The target is a DUF6265 domain-containing protein from Sphingomonas sp.; the sequence shown may be a single domain of it. The site is a surface of strands and neighbouring loops that mixes aromatic and polar side chains, and the binder is a nanobody.

Target sequence: MVPGLAMLAAGASSAPTMPGWMSGCWLEQKSANWTEECWTGPRAGQMMGSGRNGHGDQIQSWETMQIERGPDGGLVFYGSVKGGARVAFPMASSGPRDITFANPQHDYPQRIHYWRDGMGLKAEISQIDGSQRYGWTYQRQGAN

Starting nanobody: EVQLVESGGGLVQAGGSLRLSCVASGITSLSPFVAWYRQPPGNERDWVATIFGGNTNYADSVKGRFTVSRDNAKNTLYLQMNSLEPEDTATYYCWDHGSGIWGQGTLVTVSS

Modelled complex:
């Protein structure tokens, strides 16, 4: 086996493309219960996100997020619930319209997965072994 | 099929306390995203409290008086209701966001 070819295959994960396909505002509506998530497009190695959920006119919870390119070129998802400390989830895998972030040391979740499904966006969280799964099926908000 | 069964409702004087339970039965556990709602007589269901993962959230009208908790080993969601007021009179429902299943409700009546 050629060592350079093996190194290229294993180390040829070029700097991953930031997931611009997540940009925009997304809504899941289940009767009076709603969840909204919005993302800016990539700029200068960063995407900014927000999430909130509620019932009718009541906000129940909110979260801020970032996806950032680190010094090693890898992507990291950060989440902060209600202004608390950020928790980091390094990228575990990515494809053209899907991305997975993981932190096995976090209490819950340990895994975060986003993907496009037609014109929609799906998100799923779980433990690293796939247990305690919970997901959202989002539709794009607005004309854009 | 999963069923959610609430219990612990009843008649209580203003200023009193009650503890509600919601037990999930069937083949699945309560999901990470569970909540209490209530329906006052003649009104729509209103949100009361939520647990999502380790995070709890409360409606302003109950904050400081009600505490939501869960016991995963017993597959049970709890609502501790203190300092009850007549305005808390309602049928209380357990809701599991993962399964989309409501319980049948337990009636709480708070007399003045």

Residues are numbered sequentially along each chain, not by an antibody scheme. Nothing here has been measured: every structure and outcome is a prediction.

In CDR1, the binder's Pro32 rests on target Tyr108 and Gln132, and Phe33 on target Tyr134. In CDR2, Phe52 lies against target Ile125, Tyr134 and Trp136, while the Thr56 backbone and Asn57 hydrogen-bond to target Lys82. His97 of CDR3 meets target Asn33 and Tyr134. From the framework, Tyr37 hydrogen-bonds to target Asn33 and Gln60, and Trp47 packs on Gln60.

We begin in CDR2, changing threonine 56 to valine and asparagine 57 to glutamine. This mutant is predicted to perform worse than the starting design. Val56 loses the backbone hydrogen bond to target Lys82. The longer Gln57 keeps its bond to that lysine but packs on target Ser61 instead of Gln60. The original pair may simply fit this edge better.

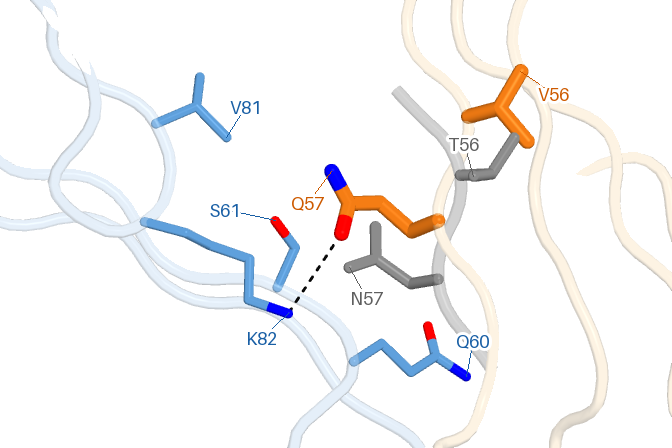
Asparagine 57 to glutamine and threonine 56 to valine beside target Gln60, Ser61, Val81 and Lys82, with old side chains gray, new ones orange and target residues blue. Only one of the repeated predictions is pictured each time, with dashes for its possible hydrogen bonds; only those that persist from model to model count as bonds in the text.

If we change glycine 53 to serine, asparagine 57 to threonine and glycine 98 to serine, the predicted result is a large impairment. No reliable pose emerges, so there are no new contacts to read. The glycines originally graze target Tyr108 and Tyr134, respectively, and the shorter threonine might not reach target Lys82 as asparagine does.

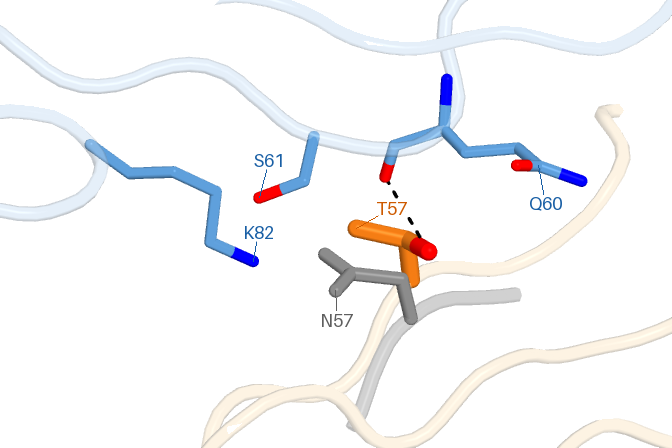
Asparagine 57 to threonine, with target Gln60, Ser61 and Lys82.

With threonine 50 to lysine, phenylalanine 52 to leucine and asparagine 57 to tyrosine, modelled recognition of the target is far poorer. The complex cannot be placed with confidence. Lysine brings length and charge where threonine only brushes target Gln60, leucine removes a ring, and tyrosine replaces the small amide bonded to target Lys82. We cannot separate these effects.

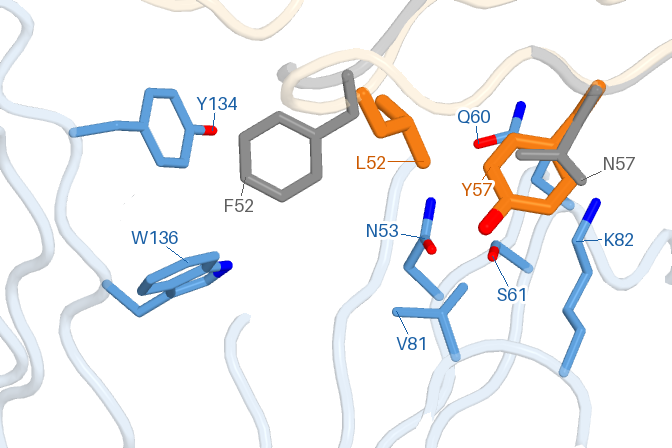
Phenylalanine 52 to leucine and asparagine 57 to tyrosine, laid onto the earlier pose near target Gln60, Lys82, Tyr134 and Trp136.

The mutant with phenylalanine 33 to tyrosine and glycine 98 to tryptophan is expected to perform far worse than the best design so far. Its pose is uncertain. Both original residues touch target Tyr134, the glycine only lightly, so the added bulk may crowd that ring.

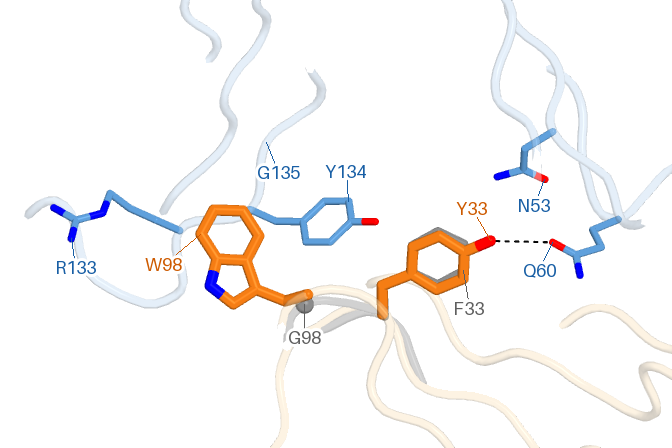
Phenylalanine 33 to tyrosine and glycine 98 to tryptophan, near target Asn53, Arg133 and Tyr134.

If threonine 50 to serine, phenylalanine 52 to leucine and histidine 97 to asparagine are introduced, predicted binding weakens. Asn97 trades histidine's packing for hydrogen bonds to target Tyr134 and, through backbone, target Lys30. Leu52 keeps only target Trp136 among the phenylalanine's partners, and Ser50 drops the faint contact with target Gln60. New hydrogen bonds do not guarantee a better design.

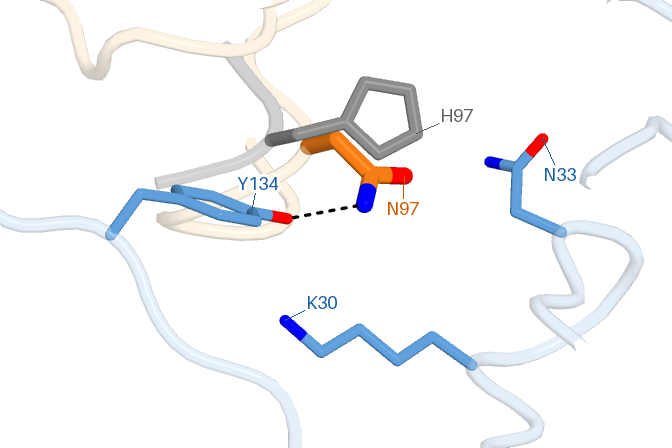
Histidine 97 to asparagine, with target Lys30, Asn33 and Tyr134.

With proline 32 to glutamate, phenylalanine 33 to aspartate and histidine 97 to isoleucine, computed recognition is much poorer. No dependable pose is found. The rings that packed around target Tyr108 and Tyr134 are gone, and the acidic replacements may be costly to bury there.

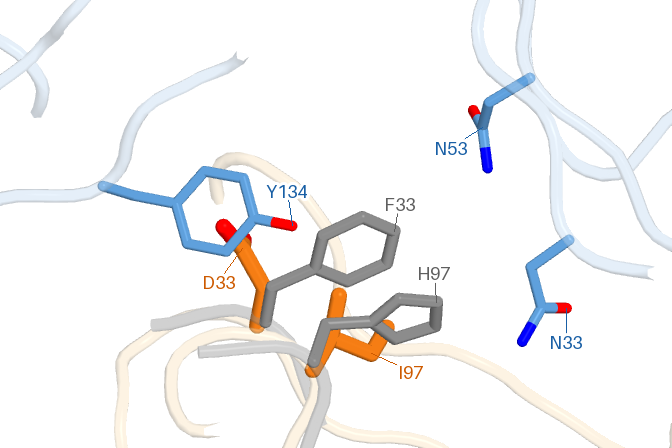
Histidine 97 to isoleucine and phenylalanine 33 to aspartate, laid onto the earlier pose near target Asn33, Asn53 and Tyr134.

The mutant with phenylalanine 33 to arginine, phenylalanine 52 to leucine and histidine 97 to glutamine is predicted to perform better than the best design so far. Arg33 still packs on target Tyr134 and adds a hydrogen bond to target Asn53; arginine suits such a spot because it can lie along a ring while its tip donates hydrogen bonds. Leu52 and Gln97 touch the target only lightly, but the binder's Trp95 now packs on target Asn33. Arginine is a plausible contributor, though no mutant isolates it. All three edits are carried forward.

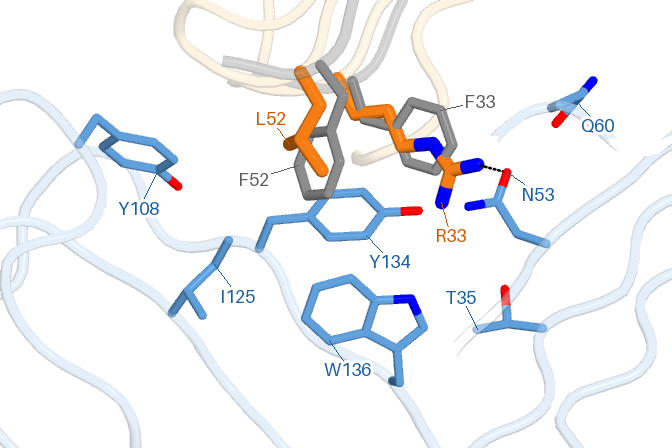
Phenylalanine 33 to arginine and phenylalanine 52 to leucine, with target Asn53, Tyr108, Ile125, Tyr134 and Trp136.

If we now change leucine 52 to phenylalanine, glycine 53 to asparagine and glycine 98 to asparagine, the prediction is a large loss of binding. The new CDR2 residues pack on target Tyr108, the asparagine also bonding to its backbone, while Asn98 and Gln97 pack on target Tyr134. However, the binder's Arg33 comes off Tyr134, and Trp95 leaves target Asn33. The new contacts seem to displace more useful ones.

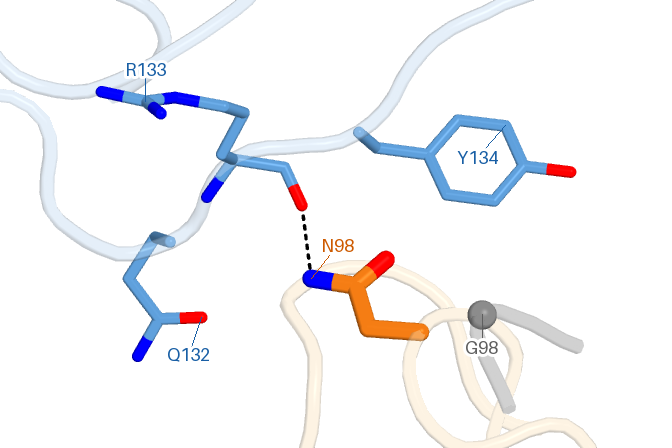
Glycine 98 to asparagine, with target Gln132, Arg133 and Tyr134.

With glycine 53 to aspartate, asparagine 57 to serine and glycine 98 to leucine, predicted recognition is far poorer. The model settles on no trustworthy pose. Side chains now occupy the glycine positions beside target Tyr108 and Tyr134, and serine may be too short to reach target Lys82.

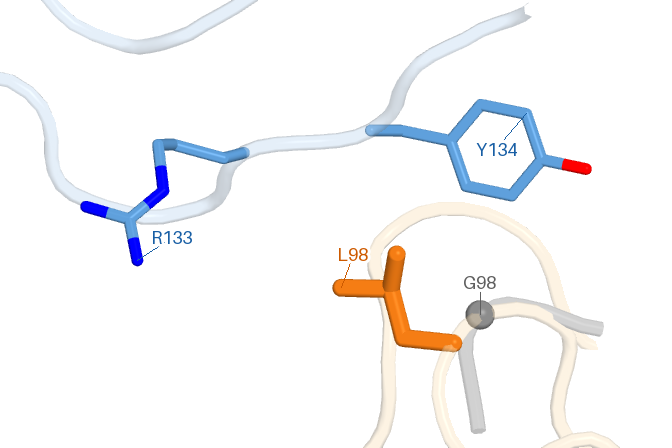
Glycine 98 to leucine, laid onto the earlier pose beside target Arg133 and Tyr134.

The mutant with arginine 33 to histidine, leucine 52 to proline and glycine 98 to tryptophan is expected to fare much worse than the best design so far. Its placement is unresolved. Histidine lacks the reach that takes arginine to target Asn53, proline may distort CDR2, and tryptophan may crowd target Tyr134.

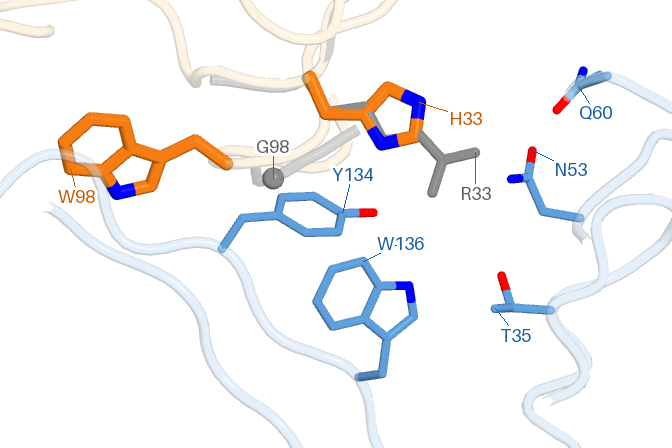
Glycine 98 to tryptophan and arginine 33 to histidine, laid onto the earlier pose near target Asn53, Tyr134 and Trp136.

If alanine 59 to glutamine and glycine 98 to tryptophan are introduced, modelled binding suffers greatly. Again no convincing pose appears. Ala59 only skims target Gln58, so suspicion falls on the recurring loss of Gly98, although the glutamine is not cleared.

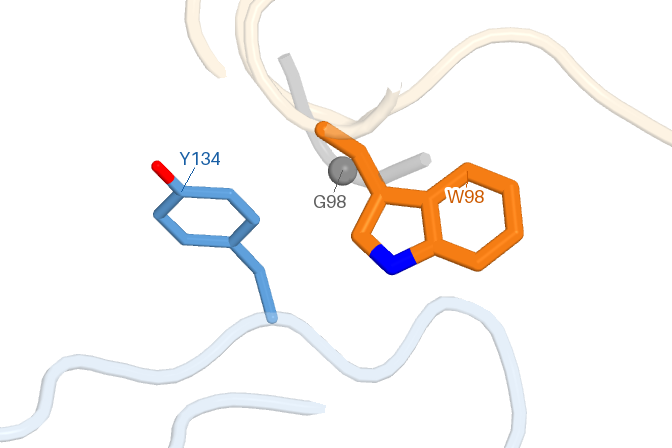
Glycine 98 to tryptophan, beside target Tyr134.

With arginine 33 to histidine, asparagine 55 to arginine and glycine 100 to aspartate, computed recognition is far poorer. The nanobody shifts on the target. His33 packs on and hydrogen-bonds to target Tyr134, but the bond to target Asn53 is gone. Arg55 presses on target Val81, which asparagine only grazed, and Asp100 gains a contact with target Lys30. These gains apparently do not compensate.

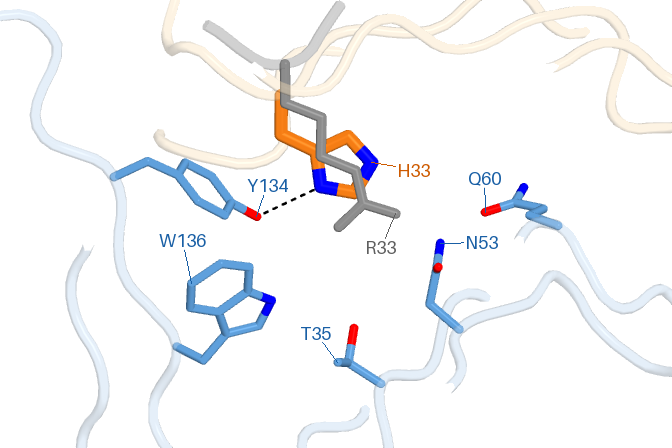
Arginine 33 to histidine, with target Thr35, Asn53, Gln60, Tyr134 and Trp136.

The mutant with serine 99 to arginine and glycine 100 to aspartate is predicted to outperform the best design so far. Neither CDR3 position holds a steady target contact before or after, so direct contacts do not explain this. Elsewhere, the binder's Ser29 gains a hydrogen bond to target Gln132, which suggests an indirect effect on the loops. Both edits are carried forward.

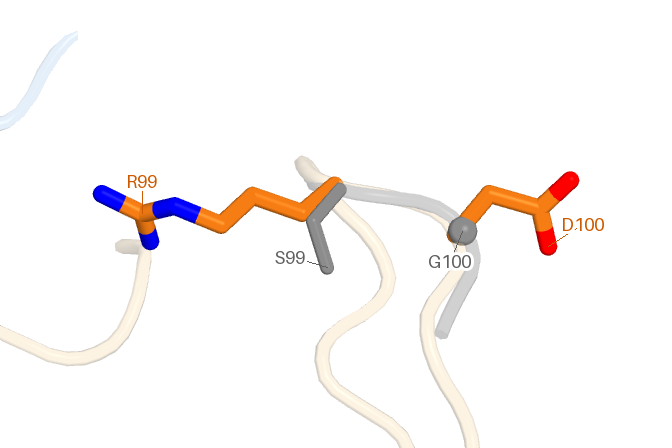
Serine 99 to arginine and glycine 100 to aspartate, with no target residue near enough to be drawn.

If we change proline 32 to serine, glycine 53 to proline and glycine 98 to alanine, predicted binding is severely impaired. Pro32 by now packs on target Tyr108, Gln132, Arg133 and Tyr134; serine keeps only Tyr108, with a hydrogen bond. Pro53 and Ala98 pack on Tyr108 and Tyr134, respectively, and the binder's Arg45 gains a backbone bond to target His55. Meanwhile, the binder loses its bonds from Ser29 to target Gln132, Arg33 to target Asn53 and Thr56 to target Lys82, suggesting that the whole interface is disturbed.

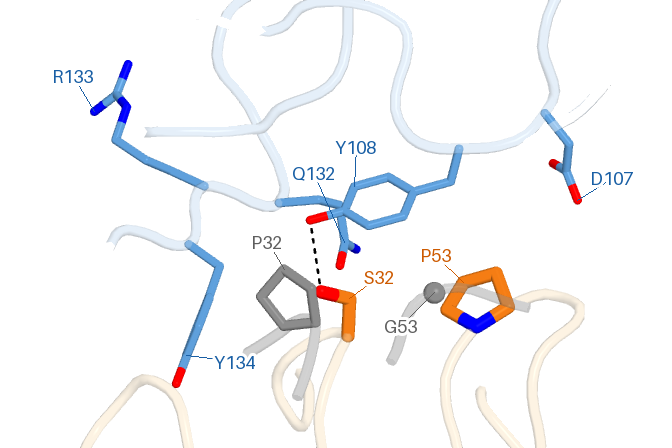
Proline 32 to serine and glycine 53 to proline, with target Tyr108, Gln132, Arg133 and Tyr134.

With glutamine 97 to arginine and arginine 99 to leucine, predicted recognition is poorer. Arg97 packs on and hydrogen-bonds to target Tyr134, which glutamine only brushed. The binder's Arg33 also bonds to that tyrosine, Arg45 gains a backbone bond to target His55, and Leu99 stays clear of the target. These contacts do not account for the decline.

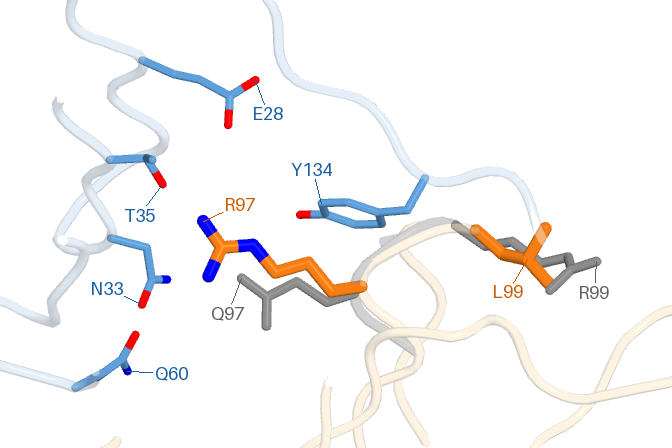
Glutamine 97 to arginine and arginine 99 to leucine, with target Glu28, Asn33, Gln60 and Tyr134.

The best design overall carries phenylalanine 33 to arginine, phenylalanine 52 to leucine, histidine 97 to glutamine, serine 99 to arginine and glycine 100 to aspartate. It is predicted to bind better than the start, and its interface is modelled with confidence.

Final nanobody: EVQLVESGGGLVQAGGSLRLSCVASGITSLSPRVAWYRQPPGNERDWVATILGGNTNYADSVKGRFTVSRDNAKNTLYLQMNSLEPEDTATYYCWDQGRDIWGQGTLVTVSS

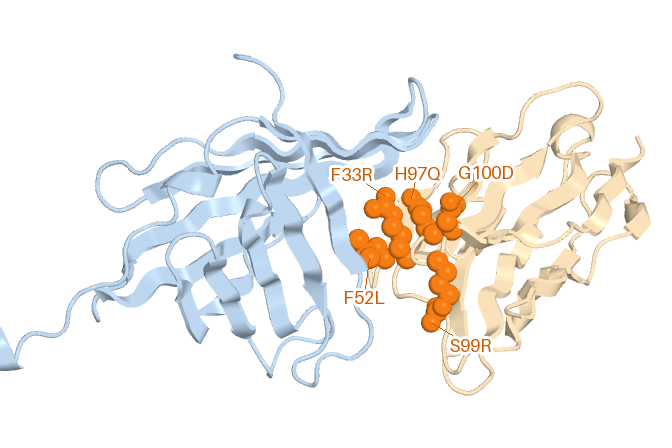
The whole final complex, with the target pale blue, the binder pale orange and side chains that differ from the start as orange spheres.

What does this target want? The predictions favor a compact proline at binder position 32, nestled among target Tyr108 and Gln132 to Tyr134, and a long arginine at 33 that packs on Tyr134 and reaches target Asn53. Ser29 and the Leu30 backbone bond to target Gln132. Thr56 and the short amide of Asn57 hold target Lys82, while aromatic Tyr37, Trp47 and Trp95 cover target Asn33, His55 and Gln60. Light contact from Leu52 and Gln97 appears sufficient, and the charged pair at 99 and 100 is favored without steady contact.

The predictions argue against replacing the binder's Pro32, Asn57, Gly53 or especially Gly98, where even alanine accompanies a large loss, perhaps because the loop needs glycine's small size or flexibility. These edits always come with others, so individual blame remains an inference. Above all, the predictions favor preserving the existing hydrogen bonds over adding bulk around target Tyr108 and Tyr134.